# Reading a minibinder's interface with a Bellilinea nucleotidyltransferase

An exposed phenylalanine projects from a helix of the target, a nucleotidyltransferase from Bellilinea. It belongs to a nonpolar patch with polar and charged edges, which a 93-residue minibinder covers with its first helix and a loop. Everything said here about structure and binding comes from computed models, with nothing measured in a laboratory.

Target sequence: MTAMDLEEIRRYVPQIYQIAAKFGISKIFIVGSVARGDQTLHSDLDLLIEIEEGTPLFNVAGFAYECERLIGKKIDVIPLSVIEKQSDQNFYKKIRKEAVPI

Starting binder: HPSEEERREAEAAYIRTKFHFVRTLGGFMFKKGVELDVDFDGEFERLSPEKKLETLSILEEKLKDILSDEEYQQVMEDMKELREALRELLALQ

Backbone model:
């Protein structure tokens, strides 16, 4: 097995957005080690997402589950709405700076 | 009287811990094809912190029959953090 890089993940983008539409996810960014290019063989795929207004938080779990089945990697998902409400705005700025839209 | 910053931090912790709890629990529920009768975005959000804690206690008992021991342990770890955040909100009322 080899570490999945950003180029490999981009091949899944049409299918990821198909799932996103099903669960009310409007925008997806790659963050973390894959976004930085320092992923290892067992790194999680870290996603920052925007959720459509009125979308239940439970839908995020469904989105992550179906994406994990599609890609074969564990996916950590963080909604923008959760991060922006945290008191540590430096962390929010760092995440937004490294975020790679897909 | 609590400071504005203390209240904001407690609310931020609640939002974060609730998300982690719902994410973990939801993942197991989707894998099992099981639905829960708790609306974390509507009815639950309208409850006082005291009533939210009561709801979590009821849910904890139901989850023993639904989740494997390993899954249950993971969800209870997240629920512990959520309970702590709720207790902080209750203390700041």

Each variant is compared with the parent sequence, the best design up to that point. All edits are in the binder.

## Variant 1: E9R

Q: E9, in the first helix, only grazes target S87. What does reversing its charge with E9R do?

A: Predicted binding is about the same, so the parent sequence stays. R9 also just brushes S87, while binder R16 settles against target Q86. Position 9 probably lies too near the rim for its charge to matter.

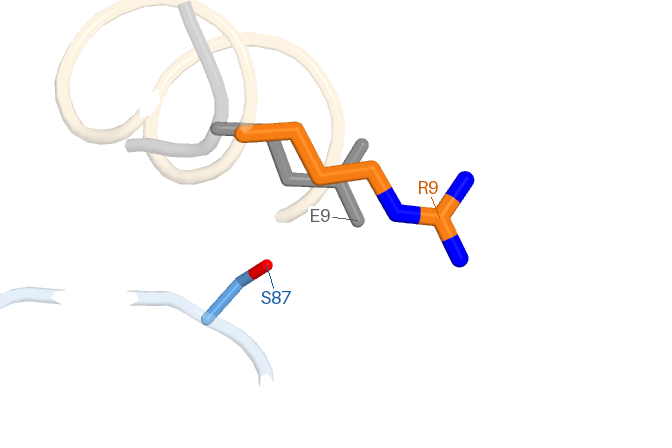
E9R beside target S87, with the old side chain in gray, the new one in orange and the target in blue. Dashes in these pictures mark polar contacts in a single prediction; the description keeps to bonds found in a majority of the models.

## Variant 2: F30E and K31A

Q: In the first helix, F30 rests against target F23, A61, G62 and Y65, and K31 leans on Y65. How do F30E and K31A fare together?

A: Predicted binding is far weaker, and both edits are dropped. A31 still touches Y65. E30 keeps G62 and Y65, loses F23 and A61, and sits near the negative charge of target E66. Lost ring packing and charge repulsion are plausible causes, although the edits' effects cannot be separated.

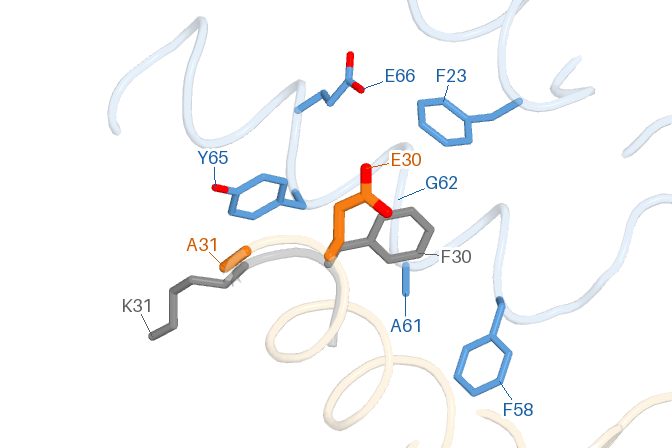
F30E and K31A with target F23, A61, G62, Y65 and E66.

## Variant 3: A12N and D41Y

Q: Helix residue A12 touches target Q86 and forms a backbone hydrogen bond to it. Loop residue D41 lies against target P56 and L57, hydrogen bonding to the L57 backbone. What follows from A12N with D41Y?

A: The pair weakens predicted binding and is set aside. N12 hardly reaches Q86, and Y41 trades the backbone bond for contact with target I51, L57, V60 and P79. The binder shifts: its R8 gains a salt bridge to target D88, but its F19 leaves target V60 and V82. The bulky tyrosine may displace the helix, though A12N could contribute.

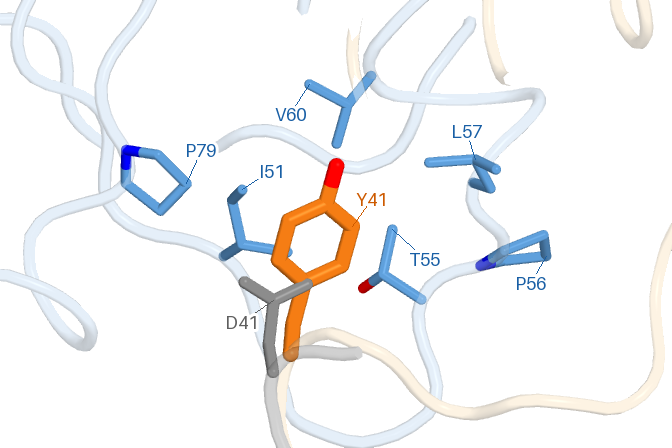
D41Y with target I51, P56, L57, V60 and P79, the old binder superimposed on the new pose.

## Variant 4: F19S

Q: F19 reaches from the first helix into a cluster of target V60, V77, P79 and V82. What happens with the small, polar side chain of F19S?

A: Predicted binding becomes far weaker, so F19 stays. The model cannot place this binder reliably. Serine presumably leaves the hydrophobic cluster unfilled.

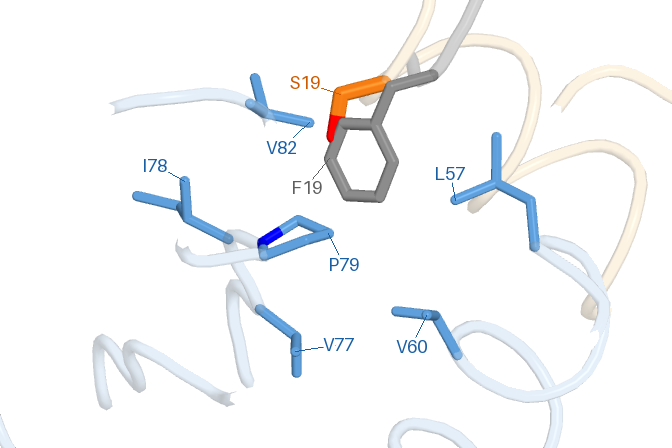
F19S with target V60, V77, P79 and V82.

## Variant 5: A12G and V22L

Q: A12 contacts target Q86, while V22, further along the helix, meets target L57 and F58. What is the effect of A12G plus V22L?

A: There is little change in predicted binding, and neither edit is adopted. L22 has the same partners as valine, suggesting room for either aliphatic side chain. G12 merely skims target K85, and binder R16 moves its hydrogen bond from Q86 to the K85 backbone. Small gains and losses could be cancelling.

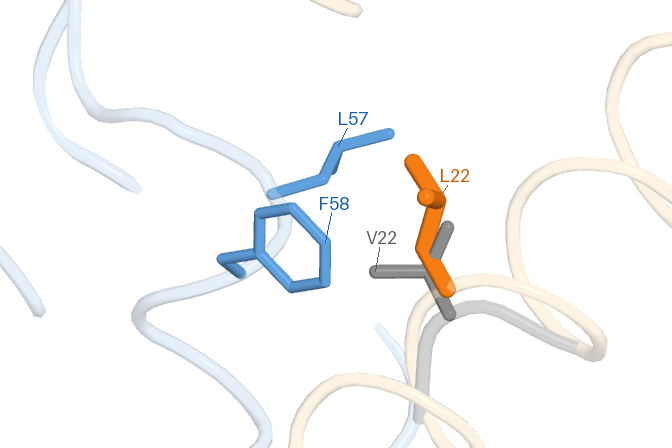
V22L with target L57 and F58.

## Variant 6: I15R

Q: Helix residue I15 lies against target V82 and K85. How does I15R compare?

A: Predicted binding is weaker, and I15 is retained. R15 finds no lasting partner, and binder A12 and R16 lose their hydrogen bonds to target Q86. The isoleucine's compact nonpolar packing may steady this stretch of helix.

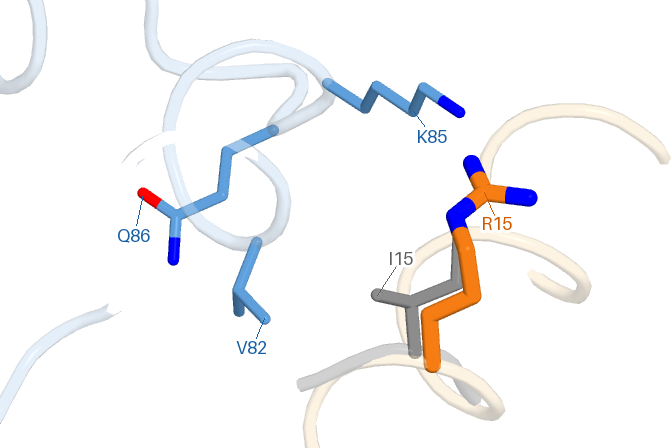
I15R with target V82, K85 and Q86.

## Variant 7: A12S and G26Y

Q: A12 sits against target Q86, and G26, in the same helix, lightly contacts target F58 and A61. What comes of A12S with G26Y?

A: The result is weaker predicted binding, so the parent sequence stands. S12 touches target Q86 and S87 and hydrogen bonds to the S87 backbone. Y26 meets target L57 and F58, but binder V22 and F40 lose F58, and binder R23 loses A61. The ring may crowd out its neighbours, although A12S could share responsibility.

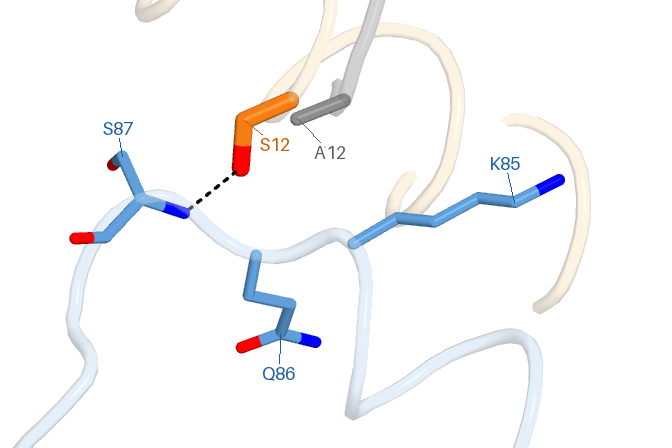
A12S with target K85, Q86 and S87.

## Variant 8: I15G

Q: I15G removes the side chain that rests on target V82 and K85. How does the binder respond?

A: It is predicted to bind more weakly, and the edit is discarded. G15 makes no stable contact and binder A12 leaves target Q86, although binder K18 picks up target L57. As with arginine, the likely cost is the missing nonpolar packing; glycine may also loosen the helix.

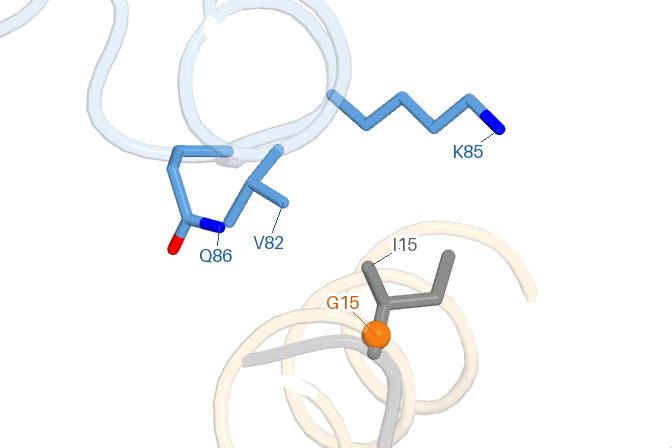
I15G with target V82, K85 and Q86.

## Variant 9: H1P

Q: H1, at the binder's amino terminus, has no consistent contact with the target. What does H1P do?

A: Predicted binding is essentially unchanged, and H1 remains. P1 also has no regular partner, which probably explains the indifference.

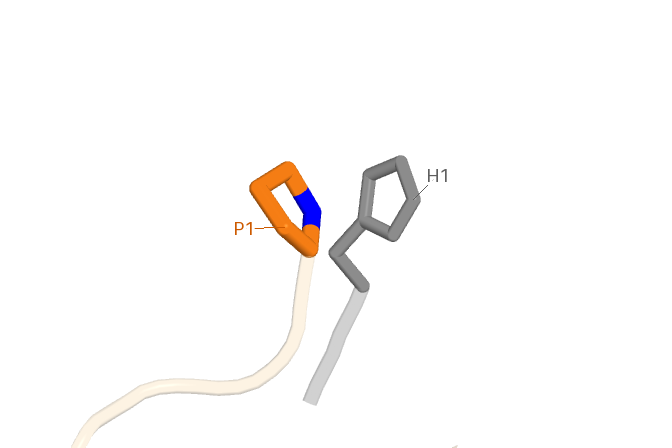
H1P, with no target residue near enough to show.

## Variant 10: F19M

Q: F19M puts a flexible, nonpolar chain where the ring meets target V60, V77, P79 and V82. What is the outcome?

A: Far weaker predicted binding rules the edit out. No dependable placement emerges, so new contacts cannot be read. Together with serine, this suggests that the site needs the ring's size and shape as well as hydrophobicity.

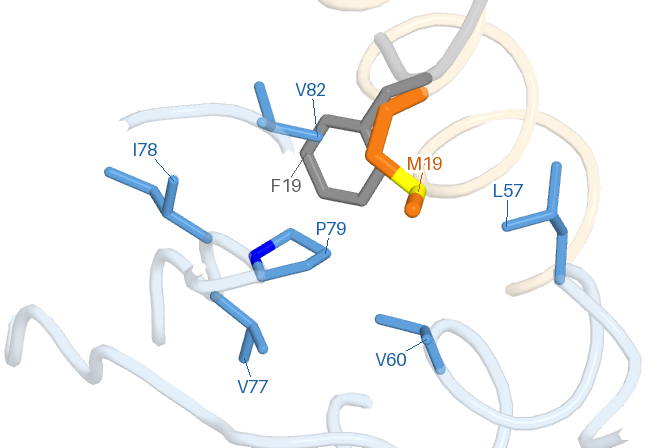
F19M with target V60, V77, P79 and V82.

## Variant 11: K31Y

Q: K31, late in the first helix, lies along target Y65. What happens when K31Y makes it aromatic?

A: Binding is predicted to be far weaker, so lysine stays. The binder's position becomes uncertain, leaving no contacts to explain the loss. A rigid ring may not fit where a flexible chain does.

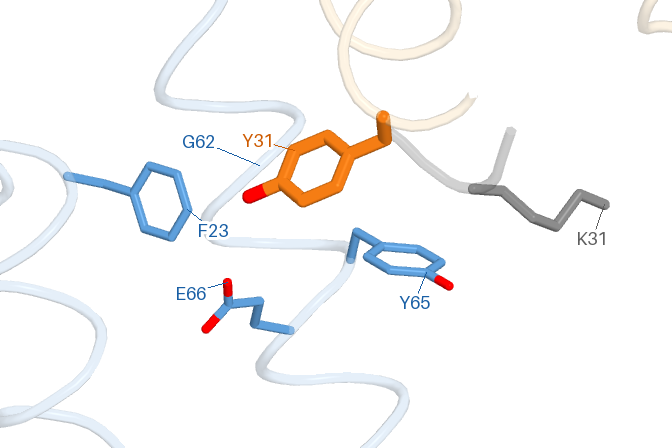
K31Y superimposed on the parent's pose, with target F23, G62, Y65 and E66.

## Variant 12: G26L and G27Y

Q: Helix residues G26 and G27 both graze target A61, and G26 also grazes target F58. How do G26L and G27Y fare?

A: Predicted binding weakens, and the glycines are kept. L26 reaches target L57 and F58, while Y27 meets target Y65 and E68 and hydrogen bonds to E68. However, binder I15 loses target V82, and the hydrogen bonds to target Q86 disappear. Added bulk here may disturb the seating of the earlier helix turns.

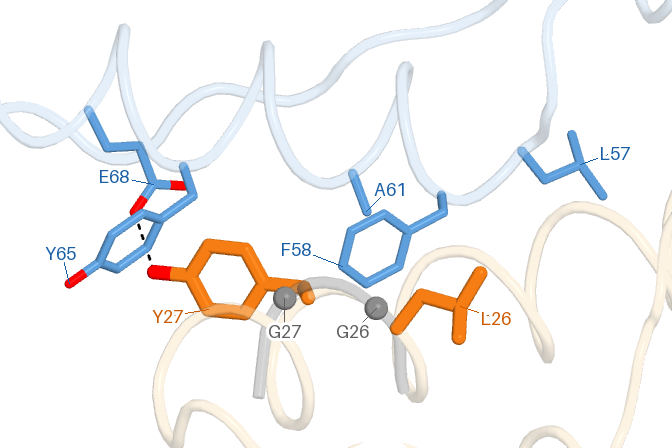
G26L and G27Y with target L57, F58, A61, Y65 and E68.

## Variant 13: F19I and G26K

Q: F19 sits among target V60, V77, P79 and V82, and G26 skims target F58 and A61. What do F19I and G26K do together?

A: They make predicted binding far weaker, and neither is carried forward. The model settles on no trustworthy arrangement. Loss of the ring is a likely cause, given the other edits at position 19, but K26 may add to it.

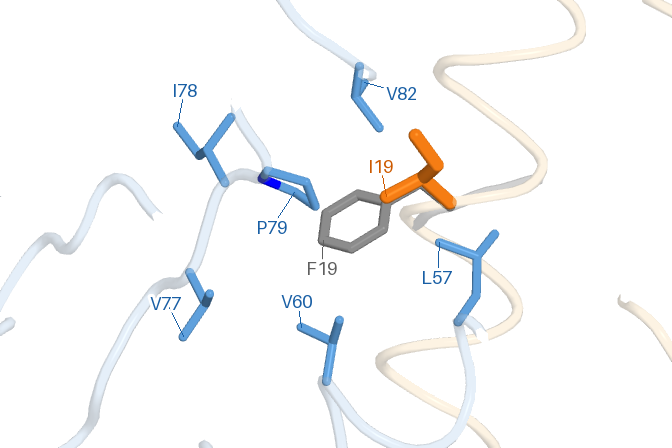
F19I superimposed on the parent's pose, with target V60, V77, P79 and V82.

## Variant 14: F30Y

Q: F30 contacts target F23, A61, G62 and Y65. What follows when F30Y adds a hydroxyl to its ring?

A: Predicted binding is stronger, and this variant becomes the parent sequence. Y30 keeps F23, G62 and Y65, gives up A61, and now touches and hydrogen bonds to target E66. Tyrosine appears to preserve ring packing while offering a donor to the carboxylate that glutamate probably repelled.

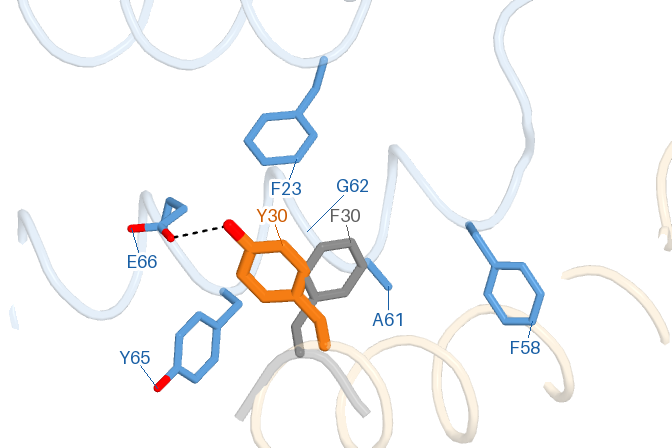
F30Y with target F23, A61, G62, Y65 and E66.

## Variant 15: V38P

Q: V38, in the loop after the first helix, makes glancing contact with target F58. What is the effect of V38P?

A: Predicted binding is weaker, so the parent sequence keeps V38 alongside Y30. P38 has no persistent target contact. So small a contact change explains little; proline may restrict the loop that carries binder F40 and D41.

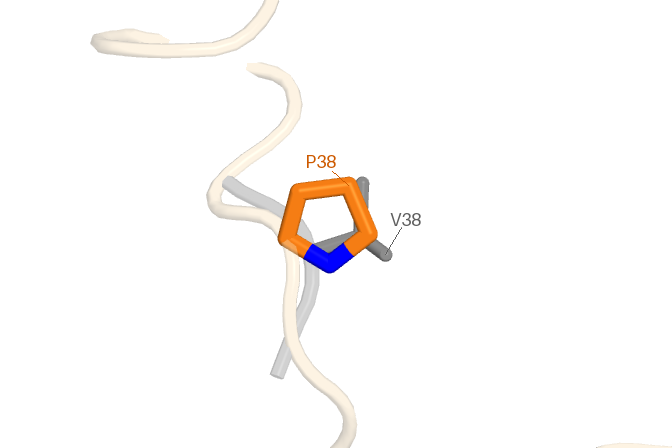
V38P, with no target residue near enough to show.

## Variant 16: R16L and S68T

Q: Helix residue R16 touches and hydrogen bonds to target Q86, while loop residue S68 has no regular target partner. How do R16L and S68T compare?

A: The pair strengthens predicted binding, and both edits join the parent sequence. L16 rests on Q86 without the hydrogen bond, binder F19 gains contact with target V77 in this comparison, and T68 stays unengaged. Leucine may seat the helix better, but neither edit is tested alone.

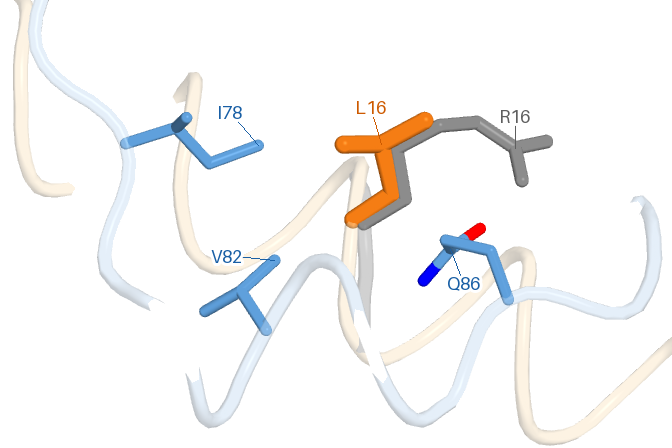
R16L with target I78, V82 and Q86.

## The final design

The best design is variant 16, which carries R16L, F30Y and S68T. Its predicted binding is far stronger than that of the starting binder, and its interface is modelled with confidence.

Final binder: HPSEEERREAEAAYILTKFHFVRTLGGFMYKKGVELDVDFDGEFERLSPEKKLETLSILEEKLKDILTDEEYQQVMEDMKELREALRELLALQ

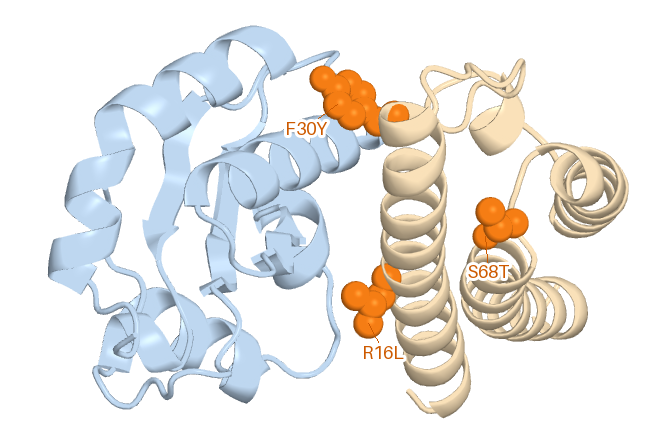
The final complex, with the target in pale blue, the binder in pale orange and the side chains changed by R16L, F30Y and S68T as orange spheres.

## What this target wants

The predictions favor a helix with phenylalanine at position 19, set against target V60, V77, I78, P79 and V82. They also favor tyrosine at 30, whose ring meets target F23, G62 and Y65 and whose hydroxyl can bond to E66. Isoleucine suits position 15, beside target V82 and K85. Valine, or possibly leucine, suits 22, beside target L57 and F58. Leucine at 16 is favored in combination with S68T.

Around this core, binder A12 bonds through its backbone to target Q86, R23 pairs with target E68 and the I75 backbone, and K31 lies along target Y65. Binder L25 and F40 cover target F58, and D41 bonds to the target L57 backbone. R23, L25 and F40 are never edited, so their importance is inferred from contacts alone.

The predictions disfavor replacing the ring at 19, arginine or glycine at 15, tyrosine at 31 and proline at 38. Paired edits also caution against a negative charge at 30 and bulky side chains at 26, 27 or 41, where new contacts come with the loss of established ones.